Scientist: A glutamate flanked by tyrosines and an isoleucine marks a helix of our target, an HNH Cas9-type domain-containing protein from Bacillota.

The target is: MNIPNSEKIYIYERENKRCFYCGKNLKYRQITLDHYIPKSKGGTKEVFNLVLSCRKCNKLKGNRIPRDYEKRIISLFQQAFGDGMIKSEKLIIPREDLEEQILYIDRIEYIEPNFVFQSKYMRFYIKNNTIERIILLGRKYED

The starting minibinder, 63 residues long, is: SLREELVNLFQSGEQRPQVKWLLRRYLAREGYTPEEIERLIEAAGRDEEVLRALVKGVEESIQ

Predicted complex (target, then binder):
């Protein structure tokens, strides 16, 4: 059981029942979940790297990394975090500070085994839809 | 069935946040206020008939 139906339905509804690539309306039984950054290129099964696609677009994309993928992955992560799909329960950081820095993520990296997001003051190490570690990058905002 | 799977995932707890998100989204689209939504989700945790009615609505909205 690679991806539970609750996650499939989440992605289906997150995309408003439309193919991520072509915008075609899809019925639930017609969906394919596509690794936005392909599995062959280090893409993970994180909810922010899975997108809804029709069968045609999935085949046409193949194993290519989409143009402007960084902004799109950041957006999907921010949405997944706000939707409660990213676990952060073991972190000691105040929720408000976490939410603030997640809003201002502007960089991504893959540093095996983690997908890494970075804002001005935080680096978020993600594995299994969980923020497992945060590295602080200096002082918070100055006036 | 999809309905039974969603009911089981909600009751088991492992995927409860995912099912709650689906319920919130469905109820918001049906016009319920945030306060009504949370009361209905809490009721679903205590009453399987409420849970099943809400999950039926989610299932029908996706297919």
């Amino acid at each position: 059981m690679n991806i539970p139906n609750s996650e499939k339905i989440y992605i289906y509804e997150r995309e408003n029942k439309r193919c991520f690539y072509c915008g075609k309306n899809l019925k639930y039984r017609q969906i394919t979940l596509d690794h936005y950054i392909p599995k062959s290129k280090g893409g993970t099964k994180e909810v922010f790297n899975l997108v809804l696609s029709c069968r045609k677009c999935n085949k046409l994309k193949g194993n290519r990394i989409p143009r402007d993928y960084e902004k799109r992955i950041i957006s999907l992560f921010q949405q997944a975090f706000g939707d409660g799909m990213i676990k952060s329960e073991k972190l000691i950081i105040p929720r408000e500070d976490l939410e603030e820095q997640i809003l201002y993520i502007d960089r991504i990296e893959y540093i095996e085994p983690n997908f890494v997001f970075q804002s001005k003051y935080m680096r978020f190490y993600i594995k299994n839809n969980t923020i497992e570690r945060i590295i602080l990058l200096g002082r918070k905002y100055e006036d | 069935s999809l309905r039974e799977e969603l009911v089981n995932l909600f009751q088991s707890g492992e995927q409860r946040p995912q099912v709650k998100w689906l319920l919130r989204r469905y109820l918001a689209r049906e016009g319920y206020t945030p306060e009504e939504i949370e009361r209905l989700i809490e009721a679903a945790g205590r009453d399987e008939e409420v849970l099943r009615a809400l999950v039926k609505g989610v299932e029908e909205s996706i297919q």

Colleague: Every structure and binding outcome here is a computed prediction, not a measurement. The starting binder has no reliable modelled placement on the target.

Scientist: How does changing the binder by P17W affect affinity?

Colleague: It probably lowers it, by prediction. A bulky indole replaces proline in helix 2, but neither version docks convincingly, so contacts cannot say why. The start remains our baseline.

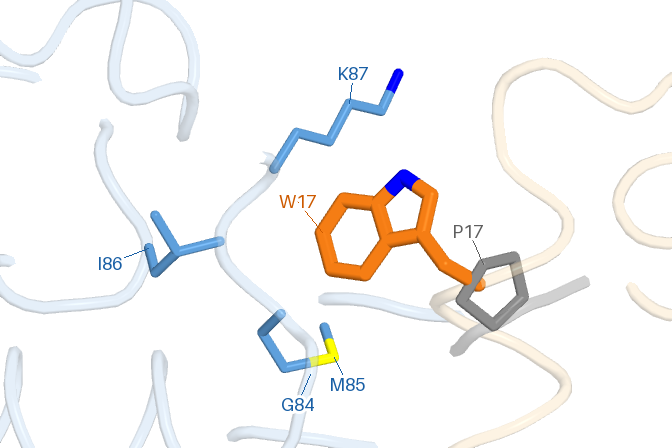
P17W near target G84, M85, I86 and K87, with the old side chain gray, the new one orange and target residues blue. Here and below, any dashes link polar atoms that lie close in one sampled model; a bond that most other predictions lack is treated as absent in the text.

Scientist: Weaker or stronger: the binder with I62V?

Colleague: Neither, as modelled. Trimming this helix 4 side chain by one carbon leaves the placement uncertain, and the baseline stays.

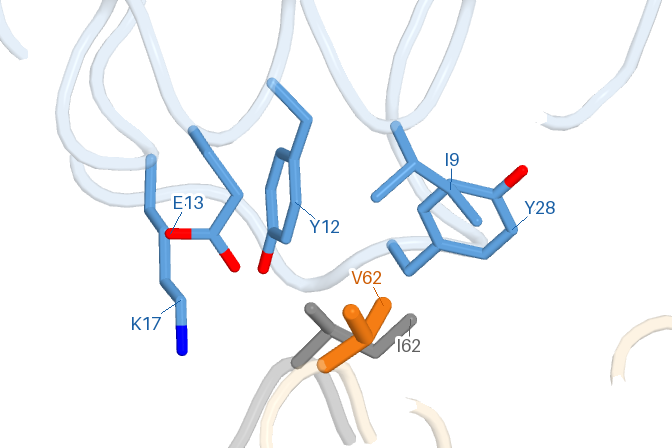
I62V beside target I9, Y12 and Y28.

Scientist: What is the expected effect of L2W on binding?

Colleague: Essentially none is expected. A larger, aromatic side chain in helix 1 still gives no settled interface, so binder L2 remains.

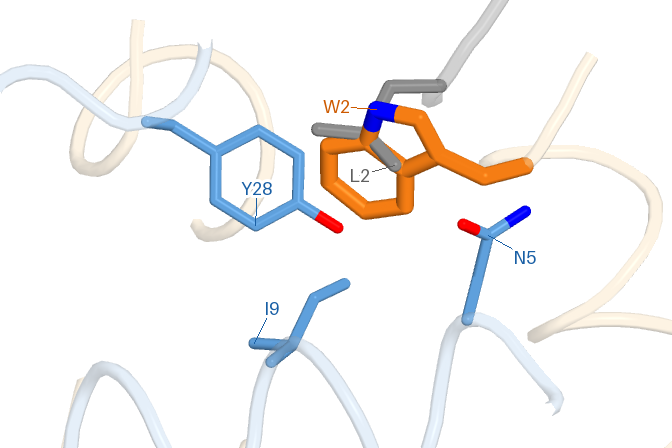
L2W with target N5, I9 and Y28.

Scientist: Is Q18M with R25S an upgrade?

Colleague: No, more of a predicted sidegrade. Helix 2 trades an amide for a hydrophobic chain and loses a positive charge, still without a dependable pose. Neither change is kept.

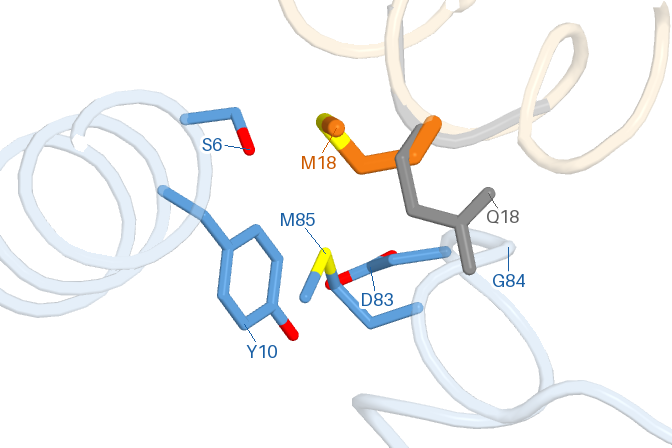
Q18M near target S6, Y10 and M85, with the old binder laid onto the new pose.

Scientist: Briefly: I62L plus Q63E, and binding?

Colleague: They improve predicted binding and become the baseline. A credible pose appears, with binder L62 in helix 4 nestled against target I9, Y12 and Y28. The binder's terminal E63 makes no lasting contact. Leucine plausibly suits that hydrophobic patch, though this step cannot separate the two changes.

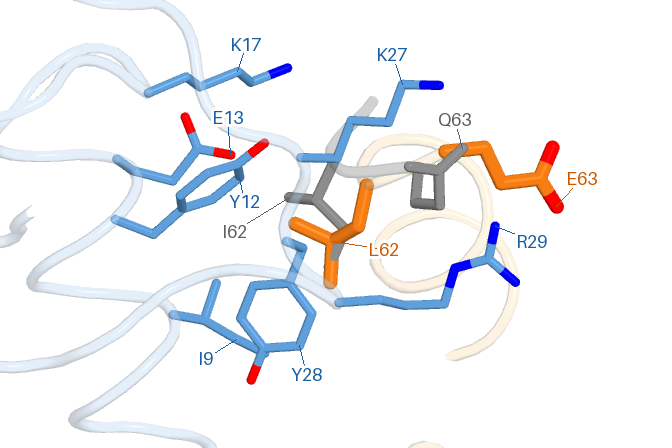
I62L and Q63E near target I9, Y12, K27 and Y28.

Scientist: Hypothetically, would L62V make binding worse or better?

Colleague: Worse, the prediction says. The pose that held leucine against target I9, Y12 and Y28 becomes uncertain even with binder E63 present, so position 62 matters. Valine is shorter and branches nearer the backbone, which may spoil the fit. Leucine stays.

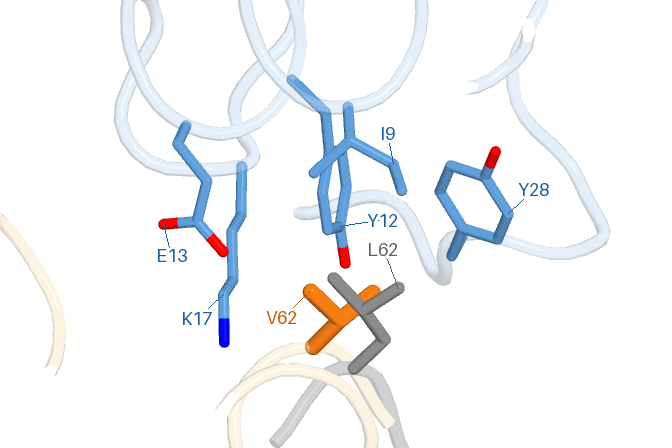
L62V beside target I9, Y12 and Y28.

Scientist: How do E14D and Q15H together change affinity?

Colleague: They probably lower it, as modelled, and are dropped. In this binder loop, E14 forms a salt bridge with target K87 that the shorter aspartate loses. Binder Q15 rests against target P4 and E7 and hydrogen-bonds to S6 and E7, whereas histidine keeps only the P4 contact. Either loss of polar pairing could be responsible.

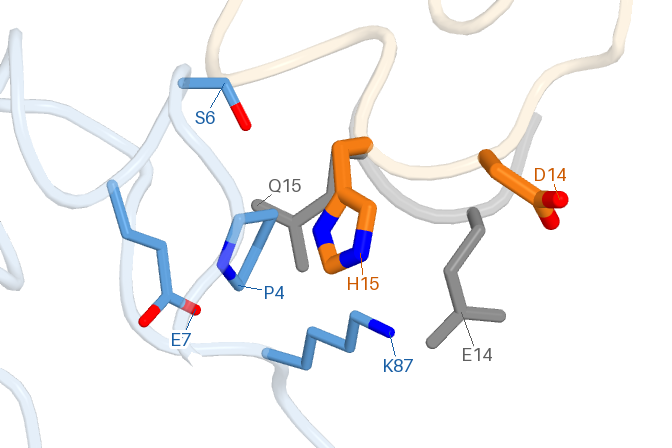
E14D and Q15H with target P4, S6, E7 and K87.

Scientist: Weaker or stronger with W21R?

Colleague: Far weaker, by prediction. Binder W21, in helix 2, lies against target Y10, E13, D83 and M85 and hydrogen-bonds to D83. With arginine, no reliable pose remains. Although the nearby acids might seem to invite a positive charge, the site apparently needs the indole, which combines a broad, flat surface with a hydrogen-bond donor. Tryptophan stays.

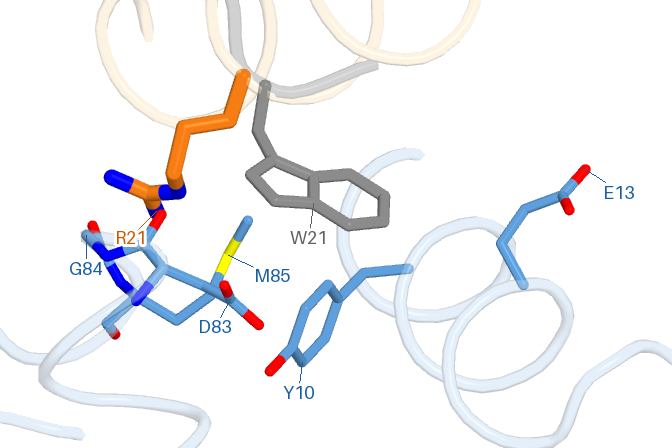
W21R near target Y10, E13, D83 and M85, with the variant laid onto the earlier design's pose.

Scientist: In short, what should L6I do to binding?

Colleague: It is expected to have little effect. Binder L6, in helix 1, sits against target S6 and I9, while isoleucine only grazes I9. That packing seems to contribute little, and the baseline is unchanged.

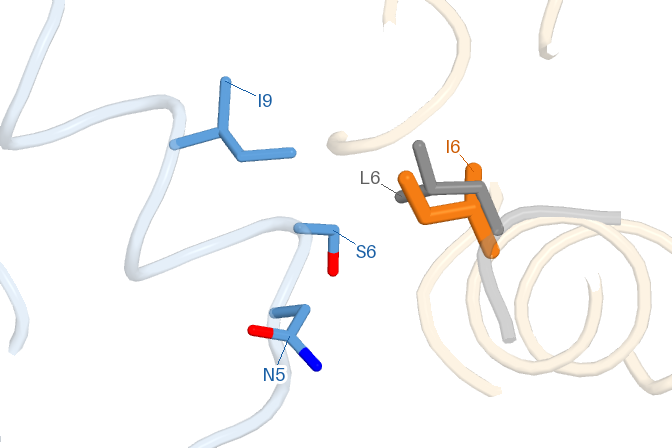
L6I with target N5, S6 and I9.

Scientist: Is P17E an upgrade?

Colleague: Yes, a predicted upgrade, and it joins the baseline. Both residues merely brush target G84, so contacts do not explain it. Removing proline is unlikely to be the whole story, since tryptophan here hurt the starting design. Glutamate may suit an exposed position early in helix 2.

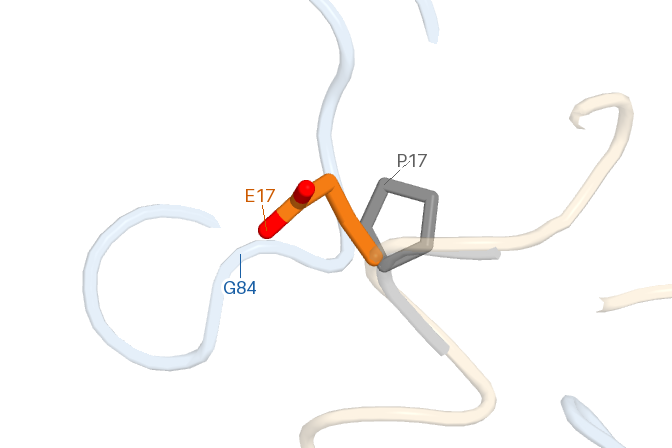
P17E next to target G84.

Scientist: Briefly: R25Q with L62V, and binding?

Colleague: They greatly impair predicted binding, and both are discarded. Binder R25, in helix 2, lies along target E13, forms a salt bridge with it, and hydrogen-bonds to its backbone and to target N16. Neutral glutamine cannot make that bridge, and the variant has no trustworthy placement. However, valine already hurt at the target's I9, Y12 and Y28 patch, so the share due to R25Q is unknown.

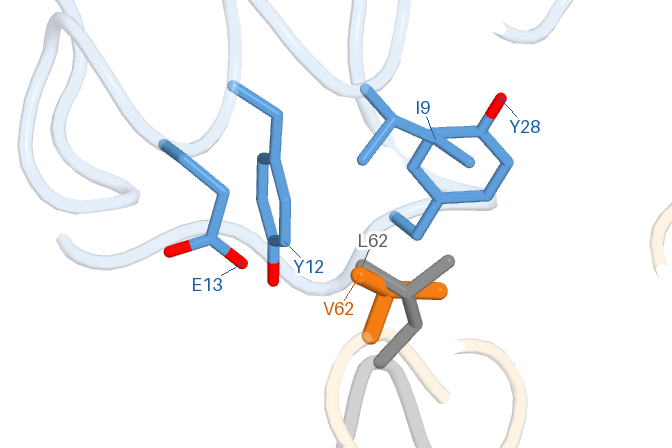
L62V with target I9, Y12, E13 and Y28.

Scientist: Would E59D make this binder worse or better?

Colleague: Neither, in the model. Neither acid holds a contact with the target from this helix 4 position, which may be why length hardly matters. The baseline keeps glutamate.

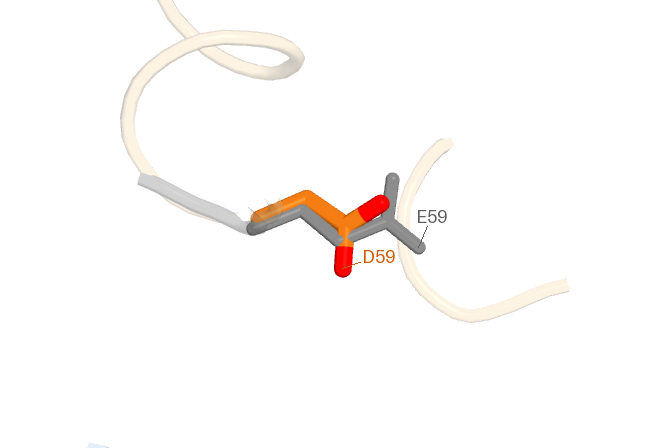
E59D, with no target residue close enough to be drawn.

Scientist: How does Q18F combined with E59D change affinity?

Colleague: It probably raises it, by a large predicted margin, and both enter the baseline. E59D alone was neutral, which points to Q18F. In helix 2, glutamine packed only against target M85, while phenylalanine spans S6, Y10, G84 and M85. Its ring plausibly fills the space between the tyrosine and methionine. Methionine at binder position 18 showed no benefit earlier, but came with R25S in a design lacking a settled pose.

The surroundings shift too. Binder E5 gains a hydrogen bond to the backbone of target S6. Binder Q15 leaves target P4 to lean on K87 and hydrogen-bond to the M85 backbone, while binder L6 releases target S6 and I9.

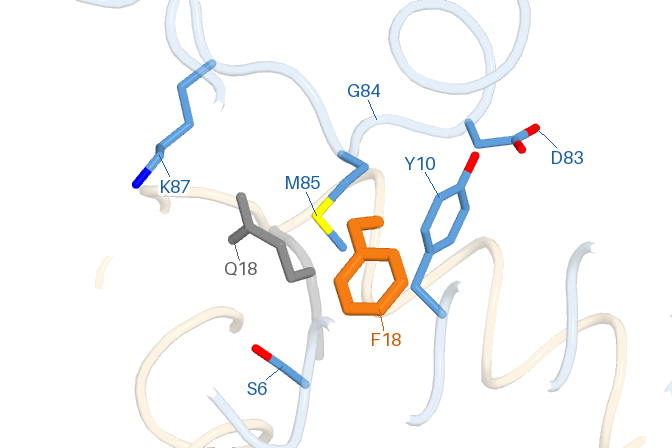
Q18F among target S6, Y10, G84 and M85.

Scientist: Weaker or stronger with S1L and R29Y?

Colleague: Much weaker, as computed, so neither is kept. Binder position 1 just skims target N5 either way. Binder R29, in helix 2, forms a salt bridge with target E13 despite the like charge of target K17 nearby, whereas tyrosine finds no stable partner. Elsewhere, binder L22 loses contact with target E13, and binder E5 trades a hydrogen bond to target N5 for packing against S6. The lost bridge is a likely cause, though this step does not isolate it.

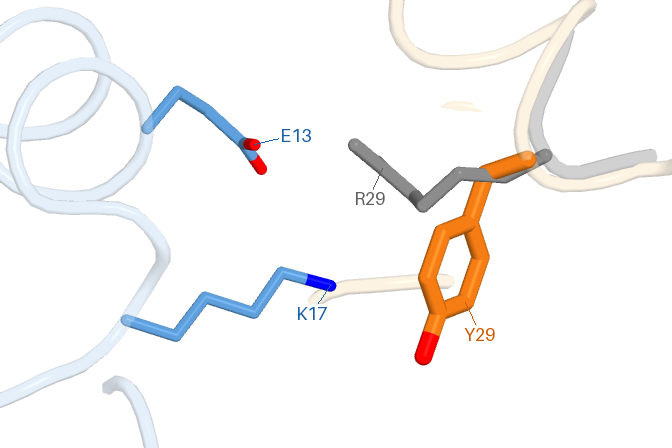
R29Y with target E13 and K17.

Scientist: What effect on binding is expected from L22F?

Colleague: It is expected to diminish binding. Both side chains meet target I9 and E13 from helix 2, so the contacts offer no clear reason. The rigid ring may crowd a space that leucine already fills. Leucine stays.

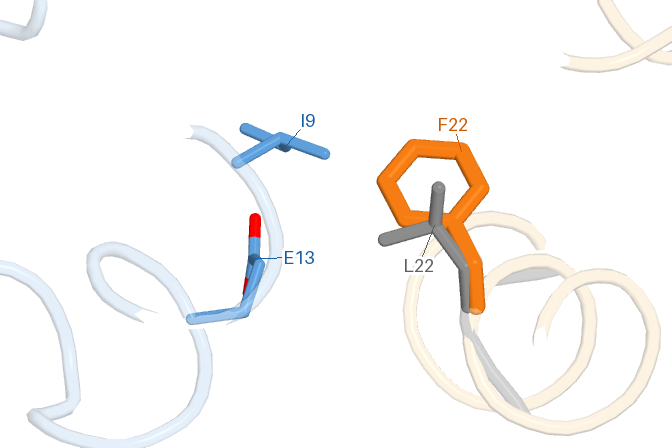
L22F beside target I9 and E13.

Scientist: Is E5Q with F18P an upgrade?

Colleague: No, a predicted downgrade, and the baseline holds. Binder E5, in helix 1, touches target N5 and hydrogen-bonds to the side chains and backbones of N5 and S6. Glutamine keeps just a bond to N5. Proline retains only target M85 from phenylalanine's patch.

Binder L6 regains target S6 and I9, and binder L9 meets target P4, but binder Q15 loses target M85 and K87, and binder L22 loses target E13. The thinner hydrogen bonding, the missing aromatic ring or both could account for the decline.

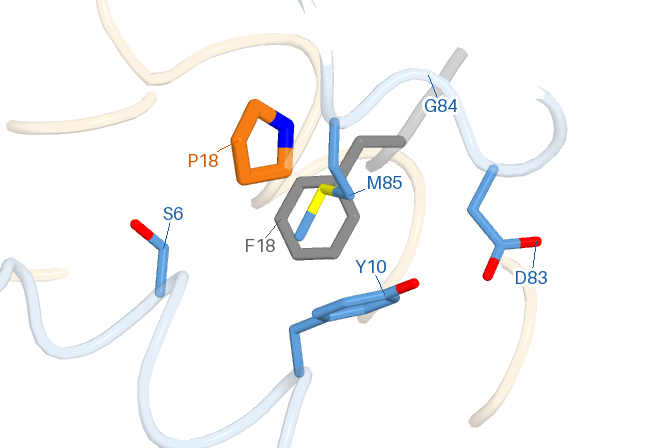
F18P near target S6, Y10, G84 and M85.

Scientist: Briefly: Q15E with L62I, and binding?

Colleague: They severely impair modelled binding and are dropped. Binder Q15 had engaged target K87 and the M85 backbone, and binder L62 the target's I9, Y12 and Y28, but now the whole placement is doubtful. Glutamate lacks glutamine's side-chain hydrogen-bond donor, and isoleucine, like valine, branches close to the backbone. Either could matter.

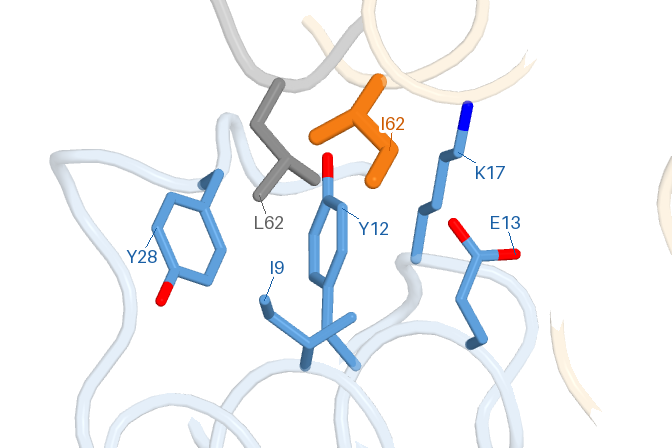
L62I beside target I9, Y12 and Y28.

Scientist: Which design comes out best overall?

Colleague: The one carrying P17E, Q18F, E59D, I62L and Q63E. It is predicted to bind far better than the start, with a confidently modelled interface.

Its sequence is: SLREELVNLFQSGEQREFVKWLLRRYLAREGYTPEEIERLIEAAGRDEEVLRALVKGVDESLE

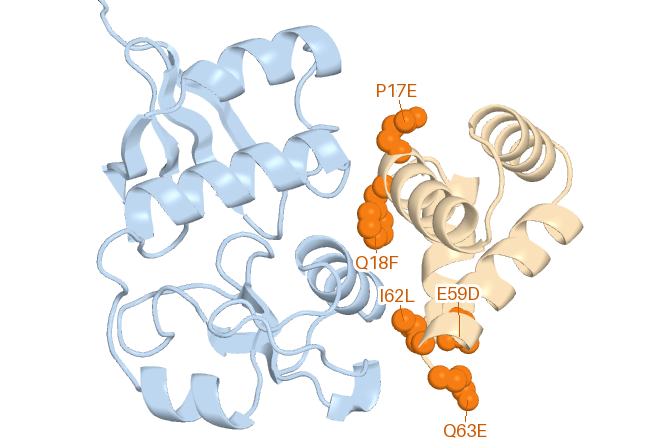
The final complex, with the target pale blue, the binder pale orange and side chains that differ from the start as orange spheres.

Scientist: What does this target want from a binder?

Colleague: The predictions favor aromatic rings at binder positions 18 and 21 around target Y10, with phenylalanine reaching M85 and tryptophan hydrogen-bonding to D83. They favor leucines at binder 22 and 62 against target I9, the latter also meeting Y12 and Y28, with binder L2 alongside.

Around that core, they favor binder R25 and R29 pairing with target E13, binder E5 bonding to target N5 and S6, and binder Q15 bonding to the target's M85 backbone, although these positions were only changed together with others. Glutamate at binder 17 helps for reasons the contacts leave open.

On the binder, they argue against arginine at 21, phenylalanine at 22 and valine at 62. Less certainly, they disfavor isoleucine at 62, proline at 18 and giving up the salt bridges to target E13.